The target is the chaperone protein DnaK from Gammaproteobacteria.

Target sequence: MKDVLLLDVTPLSLGIETMGGVMTALISKNTTIPTKHSQVFSTAEDNQSAVTIHVLQGERKRASDNKSLGQFNLDGINPAPRGMPQIEVTFDIDADGILHVSAKDKNSGKEQKITIKRLPV

Starting minibinder sequence: GNGYLMPELPPDDDIKKANIYPKPVDEDDDDKFILGFFFISLDNEIYEFEEEVDEDTFDEEQEKLYEEKKEEFKKLIQ

All structures and effects on binding here are computed, judged from a prediction model's view of the interface rather than measured.

Binder K17, on the second strand, lies against target G83 and M84 and hydrogen-bonds to their backbone. Is the K17F variant predicted to retain less affinity than the starting design, our running best? Yes, it retains less. The model cannot place it reliably, but phenylalanine's side chain donates no hydrogen bonds, a likely cost beside exposed backbone.

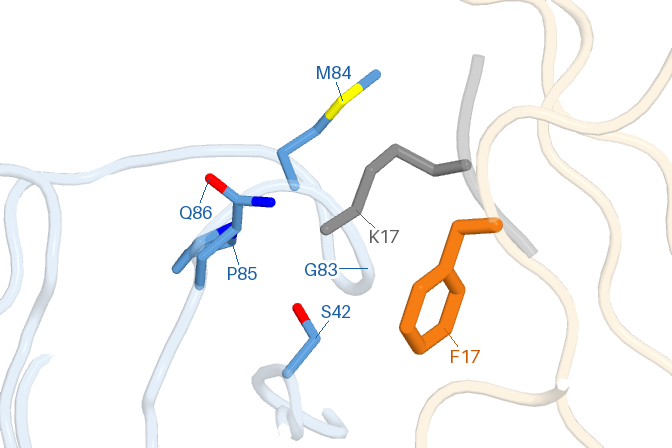
Binder K17F near target G83, M84 and Q86, with the old side chain gray, the new one orange and target residues blue. In every panel, a dashed line is a polar contact in that particular model; the description keeps to bonds found in a majority of the models.

Binder G1 makes a backbone hydrogen bond with target A50, L5 on the first strand nestles against target F41, V51 and I87, and Y21 touches target M19. So, G1T, L5D and Y21V: good idea or bad idea for predicted binding? Bad idea; it drops sharply. No dependable pose emerges. Putting a charge into L5's hydrophobic pocket is the obvious suspect, though the substitutions are not separated.

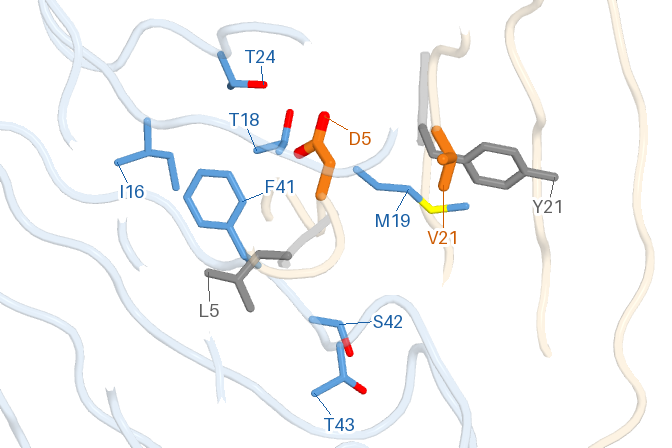
L5D and Y21V laid onto the earlier design's pose, near target T18, M19 and F41.

In the binder's loops, N2 touches target A50, Y4 rests on target E17 and T52, and E8 pairs its backbone with target V40. Does the variant with N2T, Y4H and E8L show enhanced predicted affinity over the running best? No, diminished. Its placement is uncertain, so contacts cannot tell us which substitution matters.

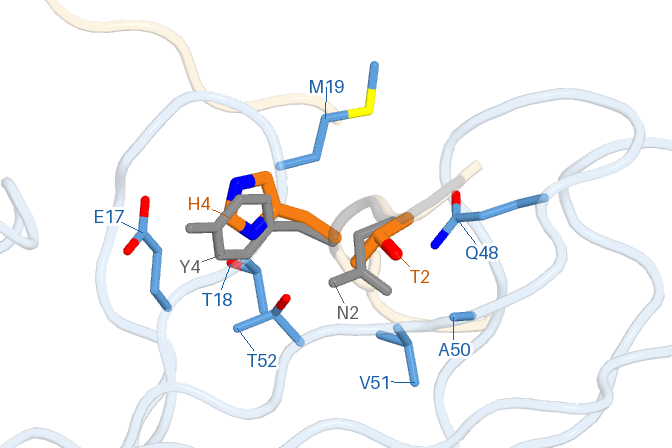
Y4H and N2T near target E17, Q48, A50 and T52.

Beside N2, binder G3 forms backbone hydrogen bonds with target A50 and T52, while N19 on the second strand only grazes target S42 and G83. Is predicted complex formation favoured or disfavoured by N2G, G3N and N19L? Strongly disfavoured. With no trustworthy pose, the cause stays open.

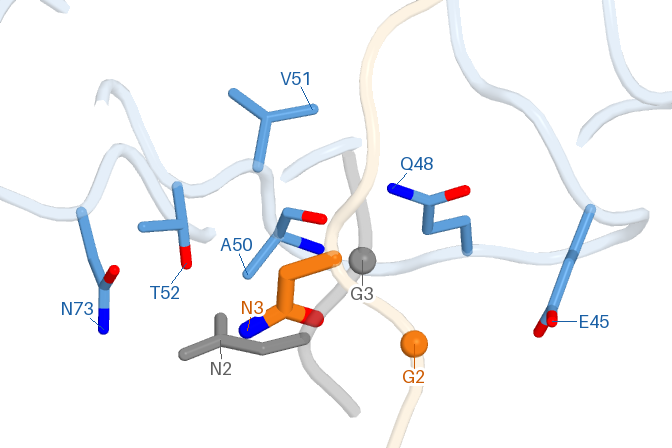
G3N and N2G near target Q48, A50 and T52.

F58, on the binder's helix, leans on target K61. Is the F58N variant expected to retain less affinity than the running best? Yes, it retains less. The modelled complex is unreliable, but a small polar asparagine probably covers the lysine's hydrocarbon stem poorly and may also weaken the binder's own packing.

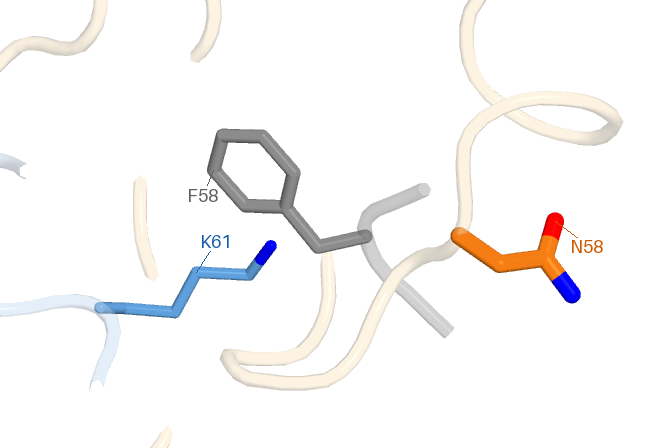
F58N laid onto the earlier design's pose, beside target K61.

Binder G3 holds target A50 and T52 by its backbone, and K17 meets target G83 and M84. F33, on the third strand, touches target V22 and K61, and helical E61 has no lasting target contact. How about G3N, K17R, F33M and E61M: good or bad for predicted binding? Good; affinity rises greatly, and all four enter the running best.

Binder N3 now lies along target A50, V51 and T52, hydrogen-bonding to T52. R17 keeps a bond to the target's M84 backbone and adds one to target Q86, which binder E8 also reaches. M33 only skims target V22, and M61 stays off the interface. The new polar contacts plausibly help, but no substitution earns the credit alone. G3N was also in the fourth step, so its company evidently matters.

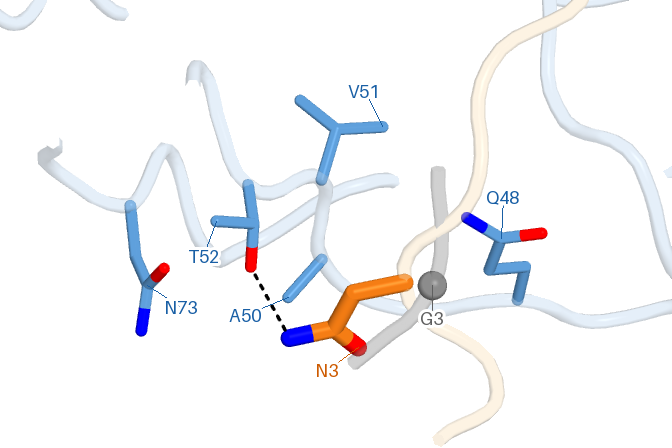
G3N beside target A50, V51 and T52.

Binder Y4 now touches target M19, E8 bonds to target V40 and Q86, and R17 to target M84 and Q86. F38, on the third strand, covers target R82 and G83. Does the variant with Y4H, E8M, R17S and F38D show enhanced predicted affinity over the running best? No, much diminished. The model finds no firm pose. Losing both partners of target Q86 could contribute, as could placing a charge at hydrophobic binder position 38.

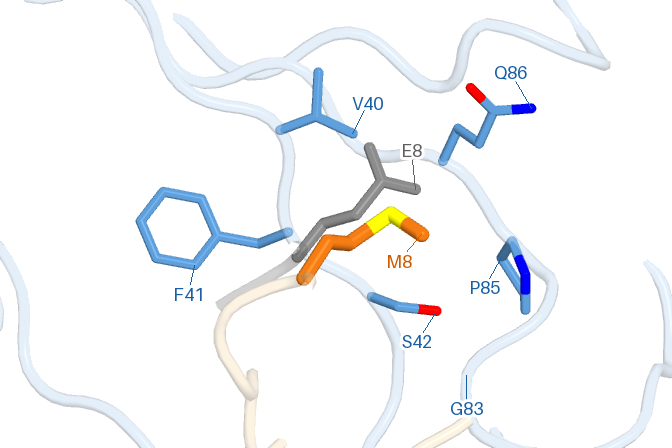
E8M near target V40, F41 and Q86.

Binder L5 sits among target F41, V51 and I87, its backbone bonded to target M19. Is predicted complex formation favoured or disfavoured by L5Y? Heavily disfavoured. The tyrosine reaches further, to target I16, T18, S42 and I53, and bonds to the backbone of target E17 and T52. However, binder N3 loses its contact with target A50 and its backbone bond to T52. The ring probably overfills the pocket and shifts the neighbouring chain, so extra contacts need not mean a better fit.

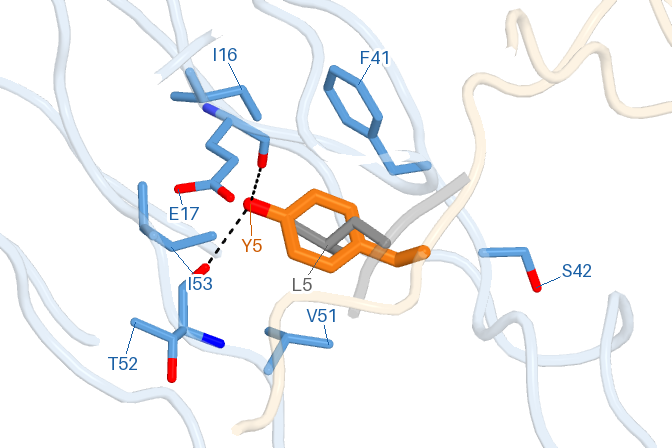
L5Y among target I16, F41, V51 and I53.

Binder F38 lies over target R82 and G83. Is the F38L variant predicted to retain less affinity than the running best? No, it retains about the same, and the step is not kept. Leucine still touches target R82 but lets go of G83, while binder D30 gains a salt bridge to target R62. An aromatic ring seems dispensable here.

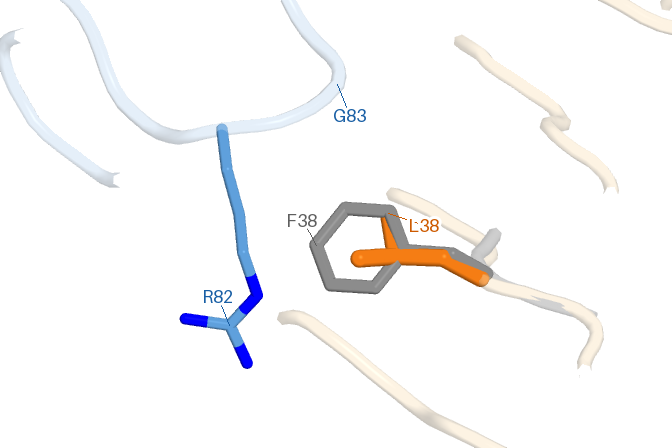
F38L beside target R82 and G83.

Binder L5 fills its pocket and Y21 touches target M19. E48, on the fourth strand, forms a salt bridge with target R82, and loop residue E55 meets target K61 and R62. Are L5V, Y21E, E48I and E55D a good idea or a bad idea for predicted binding? A bad one; it falls steeply. No reliable structure results. Valine may underfill the pocket and isoleucine cannot form the salt bridge, but neither effect is isolated.

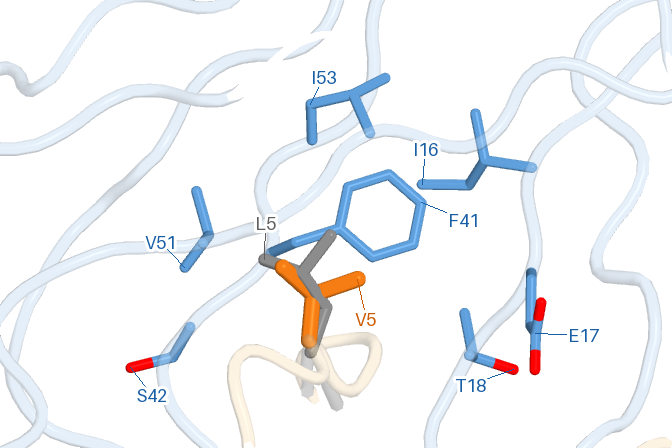
L5V near target I16, F41, V51 and I53.

Binder E55 rests on target K61, hydrogen-bonds to it through the backbone and forms a salt bridge with target R62. Does E55D alone show enhanced predicted affinity over the running best? No, comparable, so E55 stays. Aspartate makes its salt bridge with target K61 instead, suggesting that this basic patch accepts either acid. The previous step's loss therefore probably comes from its other substitutions.

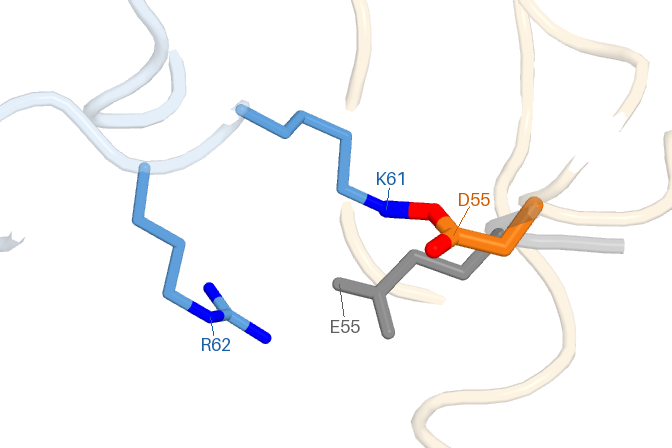
E55D beside target K61 and R62.

Binder N2 has a backbone hydrogen bond to target Q48, L5 occupies the pocket by target F41, and R17 bonds to target M84 and Q86. Is predicted complex formation favoured or disfavoured by N2Y, L5I and R17L? Disfavoured, by a wide margin. The pose is uncertain. Leucine cannot replace arginine's side-chain hydrogen bonds, and isoleucine's branching may suit the pocket poorly, though the blame cannot be divided.

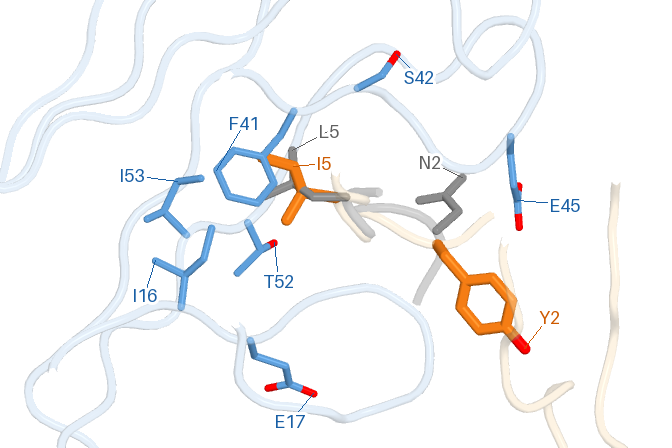
L5I and N2Y near target F41, E45, T52 and I53.

Binder N3 runs along target A50, V51 and T52. Is the N3Q variant expected to retain less affinity than the running best? No, much the same, and N3 remains. Glutamine preserves the hydrogen bonds to target T52 and still touches A50 and V51, so either amide appears to serve.

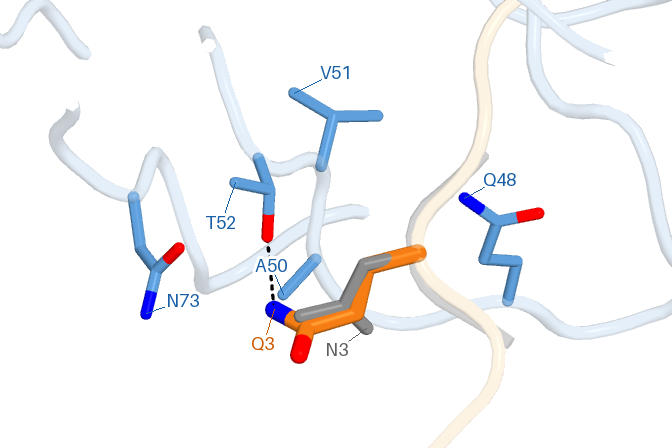
N3Q beside target A50, V51 and T52.

Binder P22, on the second strand, presses against target M19 and V22. What about P22A: good idea or bad idea for predicted binding? Good idea; affinity rises, and this becomes the running best. Alanine keeps the contact with target V22 and gains backbone hydrogen bonds with target M19 and G20. Elsewhere, binder D59 forms a salt bridge with target K61. Replacing proline frees a backbone NH and relaxes the strand's geometry, which likely improves the fit.

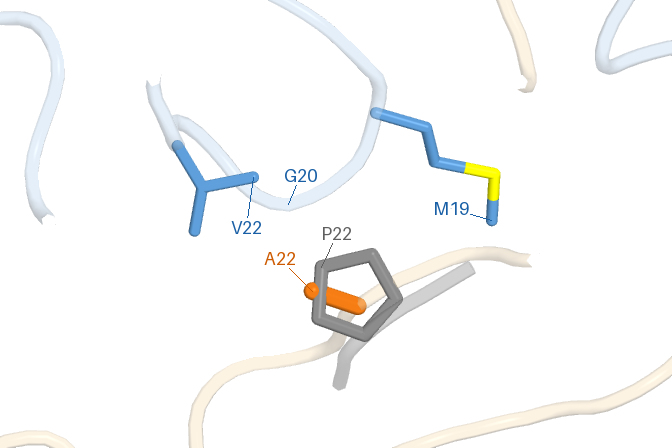
P22A beside target M19, G20 and V22.

Binder K23, on the second strand, just brushes target G20, M33 touches target V22, and F38 covers target R82 and G83. Does the variant with K23M, M33F and F38L show enhanced predicted affinity over the running best? Yes, enhanced, and all three are carried forward.

Binder M23 settles against target G20, the restored F33 spans target V22 and K61, and L38 keeps target R82. Binder Y4 gains a backbone bond with target A44, although A22 loses its bonds to target M19 and G20. Since F38L alone made little difference earlier, better hydrophobic packing at positions 23 or 33 is the likelier explanation.

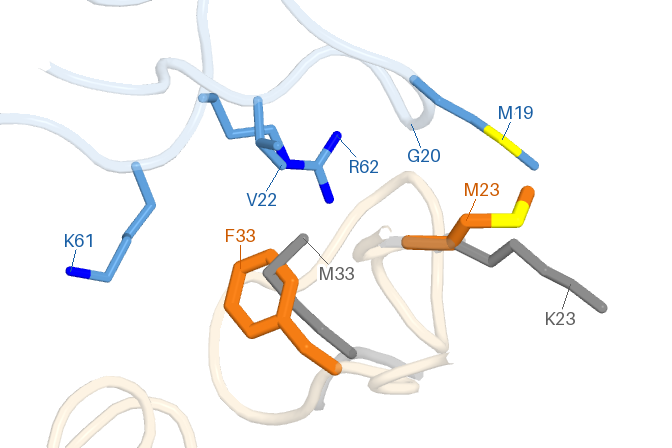
M33F and K23M near target G20, V22 and K61.

Binder M23 rests on target G20. Is predicted complex formation favoured or disfavoured by M23W? Neither; it is essentially unaffected, and M23 stays. Tryptophan touches target M19 instead, and binder Y4 loses its backbone bond with target A44. The added bulk seems to trade contacts without net benefit.

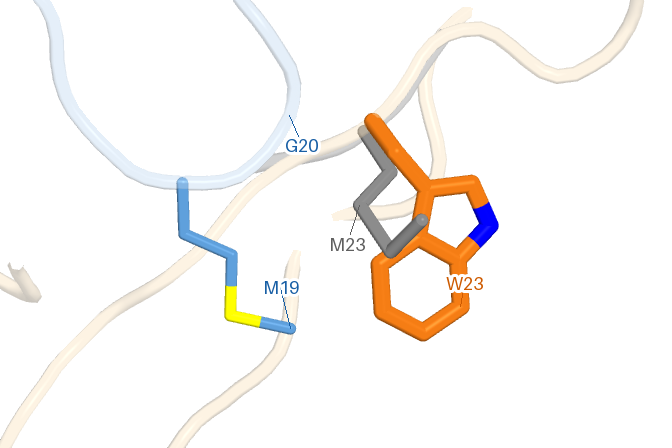
M23W beside target M19 and G20.

The best design overall carries G3N, K17R, P22A, K23M, F38L and E61M, with F33 restored. It has a confidently modelled interface and is predicted to bind far better than the start.

Final sequence: GNNYLMPELPPDDDIKRANIYAMPVDEDDDDKFILGFLFISLDNEIYEFEEEVDEDTFDEMQEKLYEEKKEEFKKLIQ

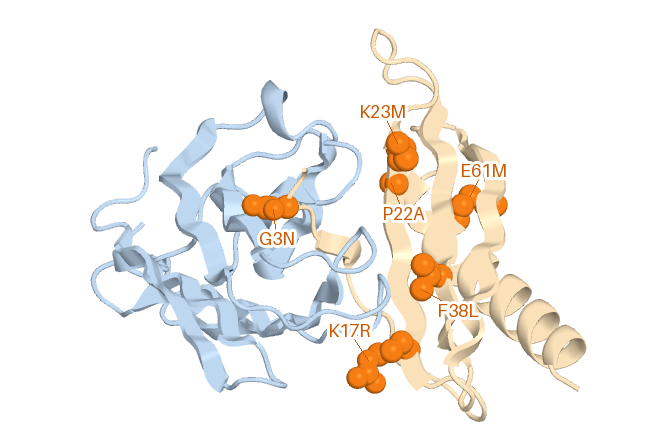
The whole final complex, with the target pale blue, the binder pale orange and side chains that differ from the start as orange spheres.

For this target, the predictions favour an extended binder segment, positions 3 to 8, whose backbone hydrogen-bonds to target T52, A44, M19, S42 and V40. At its centre they favour leucine at position 5, against target F41 and V51. Tyrosine there is strongly disfavoured, as is every variant carrying aspartate, valine or isoleucine there, though those came with other substitutions. Position 3 accepts asparagine or glutamine beside target T52.

Near target M84 and Q86, the models prefer a long hydrogen-bond donor such as arginine at binder position 17, and disfavour phenylalanine. Alanine is preferred to proline at 22. Hydrophobic side chains suit position 23 (methionine or tryptophan), 33 (phenylalanine in the best design) and 38 (leucine or phenylalanine), and phenylalanine at 58 should not give way to asparagine. Finally, the best model meets the target's basic R82, R62 and K61 with binder acids E48, D30 and D59, while either acid serves at 55.